# Substitutions in a minibinder against a SLAP domain-containing protein

The target is a SLAP domain-containing protein from Bacillaceae.

Target sequence: MNHKLMFEPSWQKAISPIDRKSITDIFENSTPVQNRVIYTQIRAAMNHRGALLAMVLVQNGTEEAFSIQDLTLQYEERGRGVVAQNSFNLPEIITEANTSMPWTFVFPKSSINQRPLLKDWTVTDSKKSNPFQFDR

Starting binder: MSDEELIKLYKALKKYEKELKEEIEIVVESDASDSDKKKFKYLRAQFKQILEHFFFRFFDSYGDDLVKKVLKRYDKLLDEIEKLYKKVQ

In silico complex, binder last:
Amino acid sequence: MNHKLMFEPSWQKAISPIDRKSITDIFENSTPVQNRVIYTQIRAAMNHRGALLAMVLVQNGTEEAFSIQDLTLQYEERGRGVVAQNSFNLPEIITEANTSMPWTFVFPKSSINQRPLLKDWTVTDSKKSNPFQFDR
Amino acid sequence: MSDEELIKLYKALKKYEKELKEEIEIVVESDASDSDKKKFKYLRAQFKQILEHFFFRFFDSYGDDLVKKVLKRYDKLLDEIEKLYKKVQ
């Protein structure tokens, strides 16, 4: 499977050499994704406003473009369950078919239900989507 | 972390800030087009990504006067952006 690594303009201008190498290594060492979108962890932090920053590699293993439209993501920590959940609607941000792209998802302080430990975490698409059925 | 990379990141922030403020002035008008609203949403997303890079890059440097000025300046802008974002859907 021919997957590509792509960077949005903000990332091309802003990424540190250390993060670029880390992301490239994650991409090259990842197992090819088929017929789904996953969010492979890169690193996480709490910012000065108390928001949880989850830097992930969005890996689109489908044959169609993926947009961040009505996407509900859960941040979970091993043994602690879902620590934060937020809905994202950024349809202008597109990950092409068979393409991986880094992106930082911000979980506002209000979306965090317990103090994150920032260890052994995963990000997944919630099956309890907020976007209601698309007649909404 | 090099001073050259800090300057590059700050210049990127300033560039997106300028473009975003110009687009905000258009979008606050009652007759803003769907194209203008889409451009605002795109610039918002790109700007927020660069700002988070600034934070990740300077995580260990919060005592620096430049870092404090940047965060203070952009906290206010972020609040303005998010209020407008909610209005324009």

All structures and outcomes here come from a structural model: they are plausible predictions, untested by experiment.

## Phe56→Asn + Leu71→Trp

Binder Phe56 lies against target Arg43, Ala45, Leu53 and Met55, while binder Leu71 touches target His48. What happens when both are replaced?

Result: The variant is predicted to be harmful. Asn56 hydrogen-bonds to Arg43 but gives up Ala45 and Leu53, and Trp71 adds a hydrogen bond to His48. The new bonds probably cannot repay the lost hydrophobic packing.

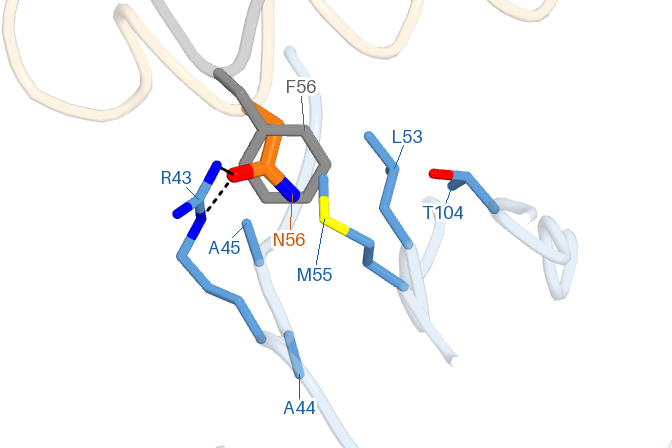
Phe56→Asn near target Arg43, Ala45, Leu53 and Met55, with the old side chain gray, the new one orange and target residues blue. Only one of the repeated predictions is pictured each time, with dashes for its possible hydrogen bonds; a bond that most other predictions lack is treated as absent in the text.

## Gln46→Arg + Arg57→Asp

In the binder's second helix, Gln46 hydrogen-bonds to target Glu8 and Ser10, and Arg57 to the backbone of target Ala14. How do these changes of charge fare?

Result: They are predicted to be very harmful, despite salt bridges from Arg46 to Glu8 and from Asp57 to target Arg43. The old hydrogen bonds disappear. Arginine may fit poorly at 46, and target Asp19 may repel Asp57.

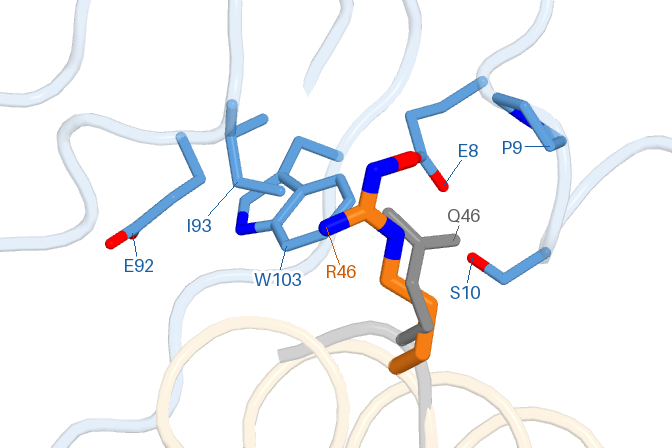
Gln46→Arg beside target Glu8, Pro9 and Ser10.

## Lys8→Glu + Leu71→Met

Binder Lys8 grazes target Lys13, and Leu71 rests on target His48. Does this pair matter?

Result: It is predicted to be harmless, with no real gain. Glu8 finds no lasting partner, and the similarly greasy Met71 preserves the His48 contact.

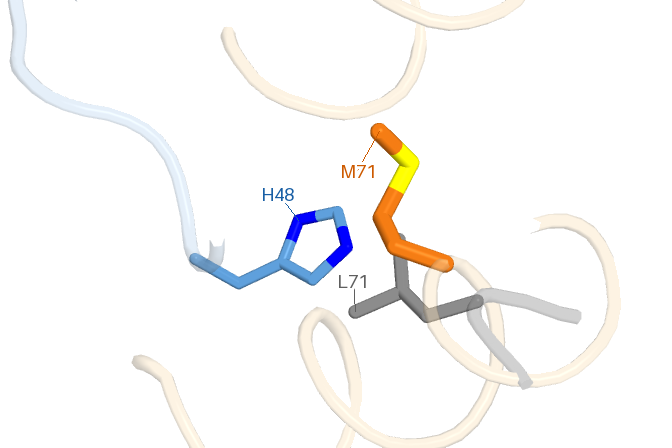
Leu71→Met next to target His48.

## Glu5→Asn + Arg57→Asn

Binder Glu5 has no stable contact, while Arg57 bonds to the target's Ala14 backbone. What do two asparagines do?

Result: The variant is predicted to be harmless. Asn5 skims target Ser16 and Pro17, and Asn57 hydrogen-bonds to target Arg43 instead, suggesting that the Ala14 bond is dispensable.

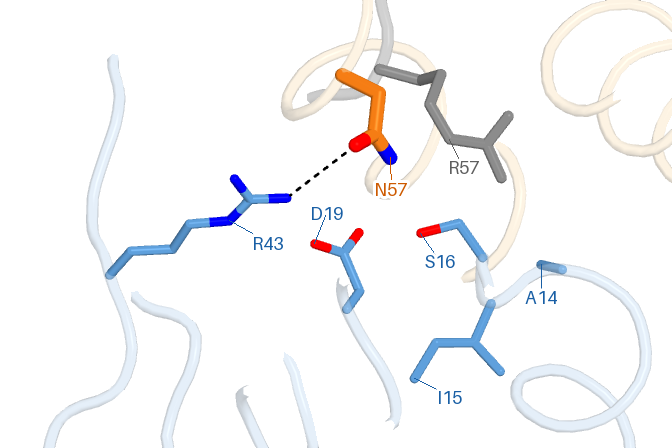
Arg57→Asn near target Ala14, Asp19 and Arg43.

## Leu9→Phe + Asp75→Ala

Binder Leu9 touches target Ala14. In the third helix, Asp75 hydrogen-bonds to target His48 and forms a salt bridge with target Arg49. What follows from enlarging one and trimming the other?

Result: This pair is predicted to be harmful. Phe9 still reaches Ala14, but Ala75 loses both partners, the likelier cause.

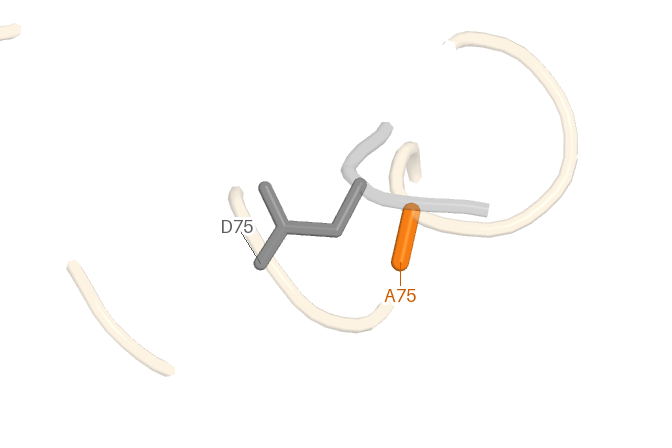
Asp75→Ala, with the old binder overlaid on the new pose and no target residue near enough to draw.

## Gln46→Arg + His53→Arg

Binder Gln46 bonds to target Glu8 and Ser10, and His53 nestles against target Trp11, Ala14 and Ile15. Can arginine serve at both?

Result: The change is predicted to be very harmful. Arg46 again trades its hydrogen bonds for a Glu8 salt bridge. Arg53 bonds to the Ser10 and Ala14 backbone but leaves Ile15. Two large setbacks now share Arg46, making it the main suspect.

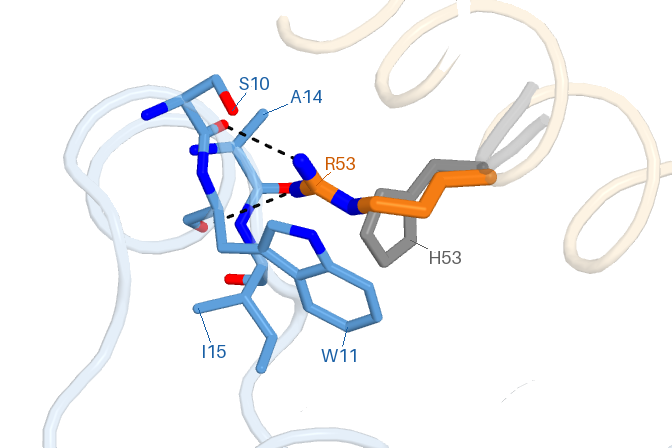
His53→Arg among target Ser10, Trp11, Ala14 and Ile15.

## Phe59→Gln + Leu78→Asp

Binder Phe59, in a loop, brushes target Met46, and Leu78, in the third helix, brushes target Arg49. What if both become polar?

Result: The variant is predicted to be helpful and becomes the current lead. Gln59 only grazes target Ala45, while Asp78 forms a salt bridge with Arg49. An acid plausibly suits this positive neighbor better than leucine, though either substitution could contribute.

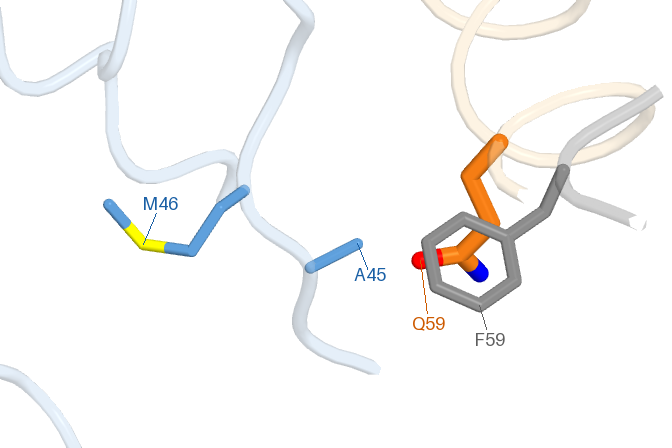
Phe59→Gln near target Ala45 and Met46.

## Ala45→Thr + Asp79→Glu

Binder Ala45 sits against target Ile93 and Trp103, and Asp79 pairs with target Arg49. How do slightly larger side chains compare with the current lead?

Result: They are predicted to be harmful. Thr45 adds contact with target Leu90 and a hydrogen bond to target Glu92, but Glu79 loses the salt bridge. The longer acid may misplace its charge.

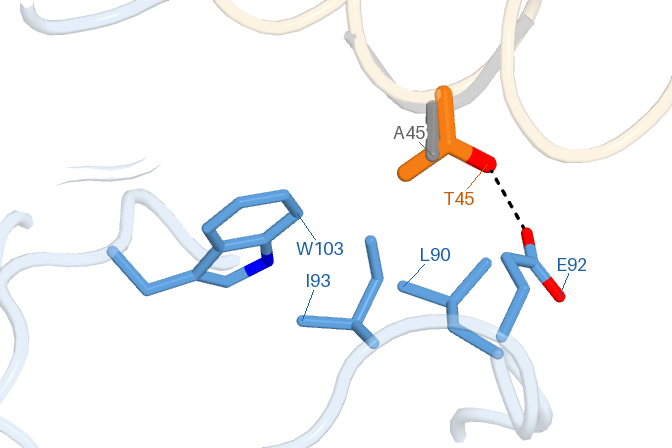
Ala45→Thr among target Leu90, Glu92, Ile93 and Trp103.

## Ala12→Ser + Asp78→Glu

Binder Ala12 just reaches target Lys13, and Asp78 bridges to target Arg49. What do these conservative substitutions do?

Result: Together they are predicted to be very harmful. Neither new residue holds a target contact. Arg49 again seems to prefer the shorter acid, although the contacts hardly explain so large a drop.

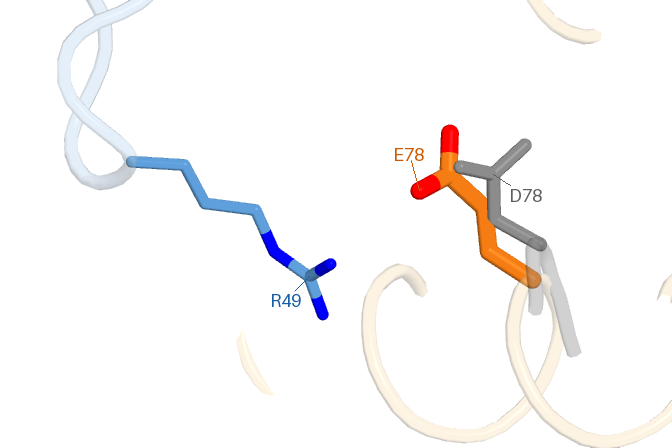
Asp78→Glu near target Arg49.

## Lys8→Pro + Lys41→Ile

In the current lead, binder Lys8 hydrogen-bonds to the backbone of target Ile15, and Lys41 leans on target Glu92. Are these lysines needed?

Result: Replacing them is predicted to be harmless. Pro8 makes no lasting contact, and Ile41 shifts to hydrophobic target Leu90. Binder Gln46 also loses its bonds to target Ser10, so those appear expendable.

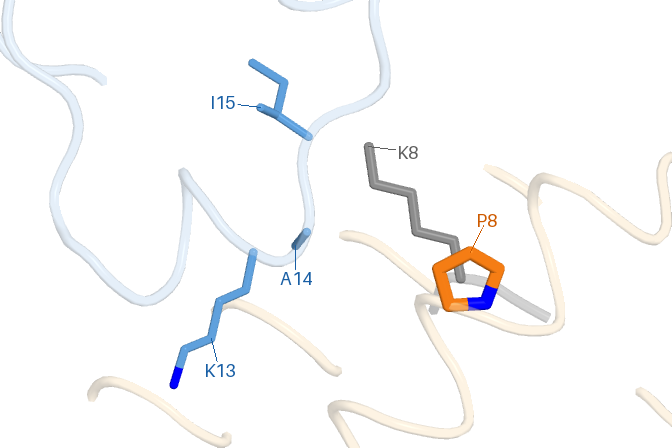
Lys8→Pro near target Lys13, Ala14 and Ile15.

## Glu5→Asp + Tyr42→Phe

Binder Glu5 skims target Ser16. Tyr42 hydrogen-bonds to target Glu8 and lies on target Glu92 and Ile93. What changes with a shorter acid and no hydroxyl?

Result: The pair is predicted to be harmless. Asp5 has no stable partner, and Phe42 keeps the packing without the bond, so the ring probably matters more than its hydroxyl.

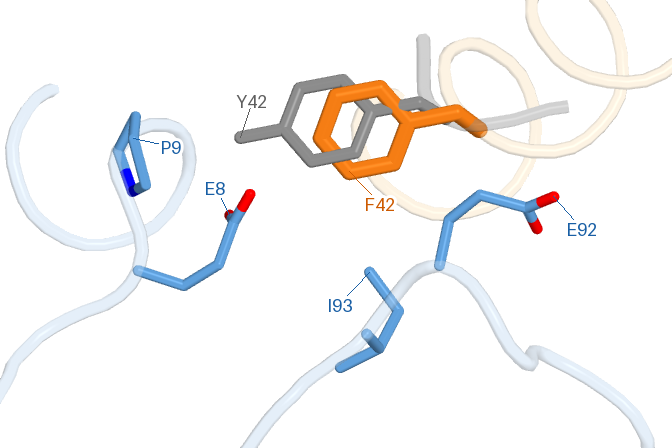
Tyr42→Phe beside target Glu8, Glu92 and Ile93.

## Glu52→Leu + His53→Leu

Binder Glu52 touches target Thr104 and Val106, and His53 touches target Trp11 and Ala14. How do two leucines fare?

Result: This variant is predicted to be harmless. Leu52 adds target Leu53, while the binder's Leu53 retains only Trp11. A gain and a loss in packing may cancel.

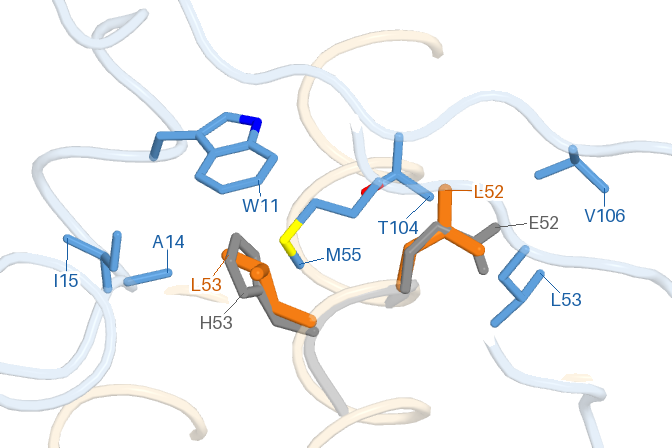
Glu52→Leu + His53→Leu near target Trp11, Ala14, Leu53, Thr104 and Val106.

## Lys15→Ala + Tyr62→Phe

Binder Lys15 lies against the like-charged target Lys13, and loop residue Tyr62 covers target Asn47 and His48. What does trimming both do?

Result: It is predicted to be harmless but no better. Ala15 withdraws from Lys13 and Phe62 keeps both contacts, suggesting that any repulsion is minor and the hydroxyl unnecessary.

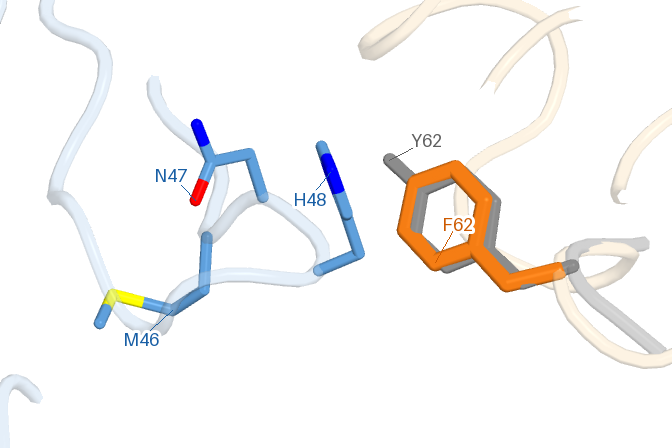
Tyr62→Phe beside target Asn47 and His48.

## Tyr16→Thr + Gln49→Leu

Binder Tyr16 rests on target Ser10 and Lys13. Gln49 contacts target Trp11, Trp103 and Thr104, hydrogen-bonding to Trp11 and the Thr104 backbone. What is the effect of replacing both?

Result: The substitutions are predicted to be very harmful. Thr16 loses contact, and Leu49 touches both tryptophans but cannot make either hydrogen bond. This site probably needs a polar tip, though losing Tyr16 may contribute.

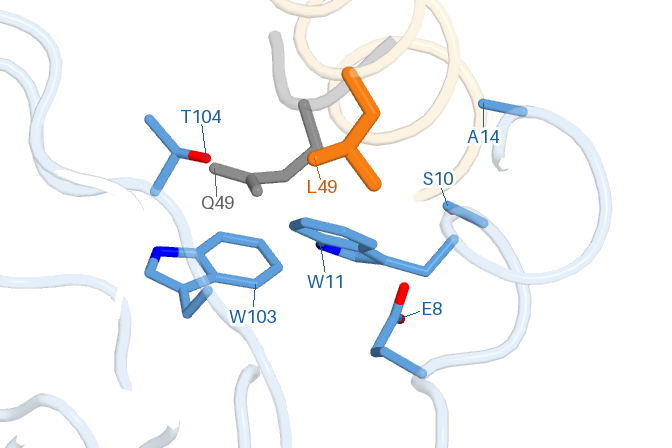
Gln49→Leu among target Trp11, Trp103 and Thr104.

## Leu9→Met + Arg44→His

Binder Leu9 sits on target Ala14, and Arg44 grazes target Leu90. How does this pair compare?

Result: It is predicted to be harmful. Met9 scarcely reaches Ala14, and His44 has no stable contact. The first helix may sit less snugly, since binder Lys8 and Lys15 also lose contacts.

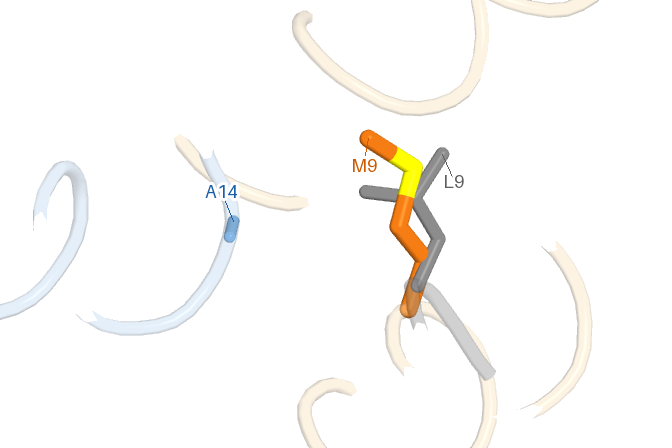
Leu9→Met next to target Ala14.

## Gln46→Tyr + Tyr85→Thr

Binder Gln46 bonds to target Glu8 and Ser10, and Tyr85 to the backbone of target Asn89. What happens when one gains a ring and the other loses one?

Result: The exchange is predicted to be very harmful. Tyr46 bonds to Glu8 and spreads across target Pro9, Ser10, Ile93 and Trp103, while Thr85 loses contact. Like arginine, tyrosine may be too large at 46, but the lost Asn89 bond could also count.

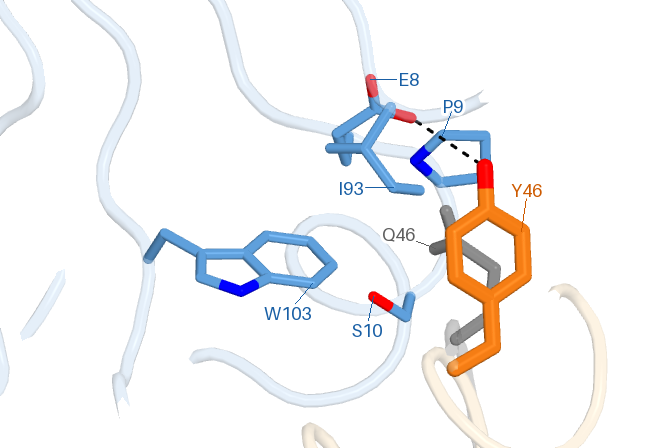
Gln46→Tyr among target Glu8, Ser10, Ile93 and Trp103.

## Tyr16→Glu + Tyr62→Leu

Binder Tyr16 touches target Ser10 and Lys13, and Tyr62 touches target Asn47 and His48. Can both rings go?

Result: Their removal is predicted to be harmless. Glu16 forms a salt bridge with Lys13, perhaps offsetting the contacts that Leu62 gives up. With no net gain, the current lead stays.

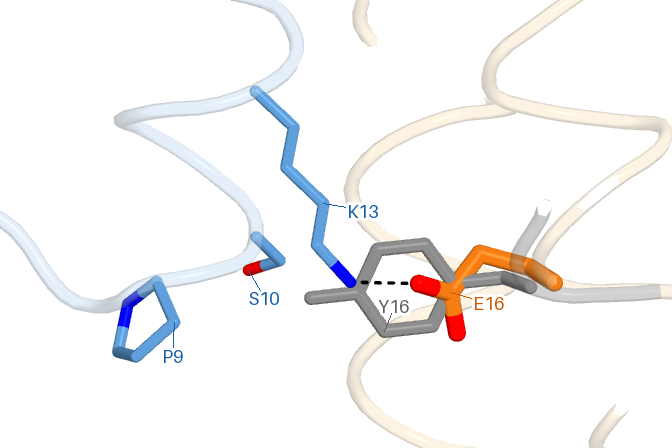
Tyr16→Glu near target Ser10 and Lys13.

## Gln49→Trp + Tyr62→Leu

Binder Gln49 bonds to target Trp11 and Thr104, and Tyr62 lies on target Asn47 and His48. How does this combination fare?

Result: The variant is predicted to be harmful. Trp49 packs against target Trp11, Ile15 and Trp103 without either hydrogen bond, and Leu62 only brushes His48. Since Leu62 was tolerated alongside Glu16, suspicion falls on position 49.

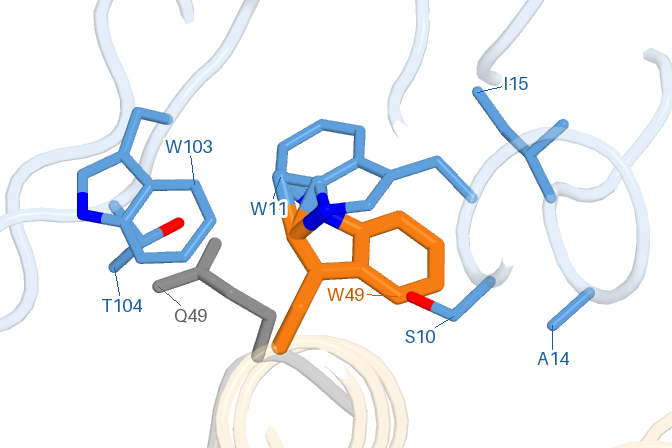
Gln49→Trp among target Trp11, Ile15, Trp103 and Thr104.

## Tyr16→Glu + Glu52→Asn

Binder Tyr16 rests on target Ser10 and Lys13, and Glu52 on target Thr104 and Val106. What does moving the negative charge do?

Result: This pair is predicted to be helpful and becomes the current lead. Glu16 bridges to Lys13, and Asn52 packs against target Leu53 and Thr104. The salt bridge, here with binder Tyr62 intact, may help, as may removing a charge from a largely nonpolar patch. Neither substitution is tested alone.

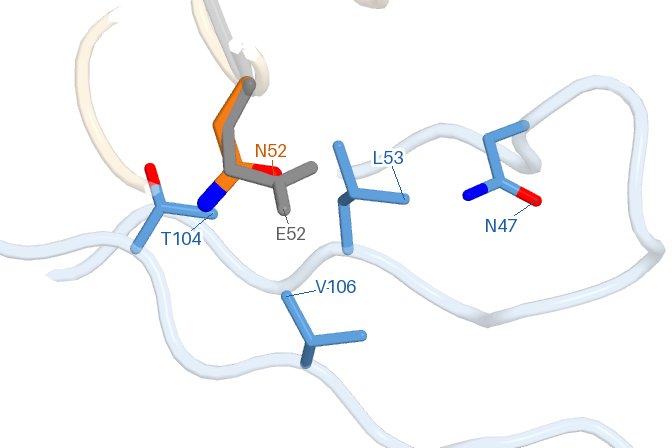
Glu52→Asn near target Leu53, Thr104 and Val106.

## What the target wants from a binder

The best design carries Tyr16→Glu, Glu52→Asn, Phe59→Gln and Leu78→Asp, and is predicted to be a large improvement on the start.

Final binder: MSDEELIKLYKALKKEEKELKEEIEIVVESDASDSDKKKFKYLRAQFKQILNHFFFRFQDSYGDDLVKKVLKRYDKLDDEIEKLYKKVQ

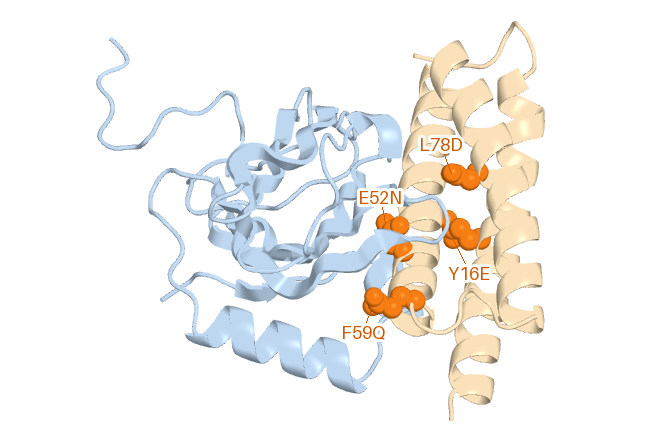
The final complex, with the target pale blue, the binder pale orange and the side chains that differ from the start as orange spheres.

Because substitutions come in pairs, preferences at single positions are inferences. The binder's second helix carries most of the interface. There the predictions favor Gln49, hydrogen-bonding to target Trp11 and Thr104; a side chain no larger than Gln46 against target Ser10; and the Phe56 ring over target Leu53 and Met55. Binder position 42 takes either tyrosine or phenylalanine against target Ile93, and position 52 accepts an uncharged residue.

On the flanks, the predictions favor aspartates at binder positions 75, 78 and 79, near the target's His48–Arg49 loop, although only Asp75 and Asp79 keep their salt bridges in the final model. They also favor binder Glu16 facing target Lys13 and Leu9 on target Ala14, with Tyr85 left to bond to target Asn89.

The predictions argue against bulk at binder position 46, hydrophobic replacements at 49, a small polar residue at 56, and removing or lengthening the aspartates. An extra salt bridge or hydrogen bond is not enough by itself, since several variants gain one and still fare worse.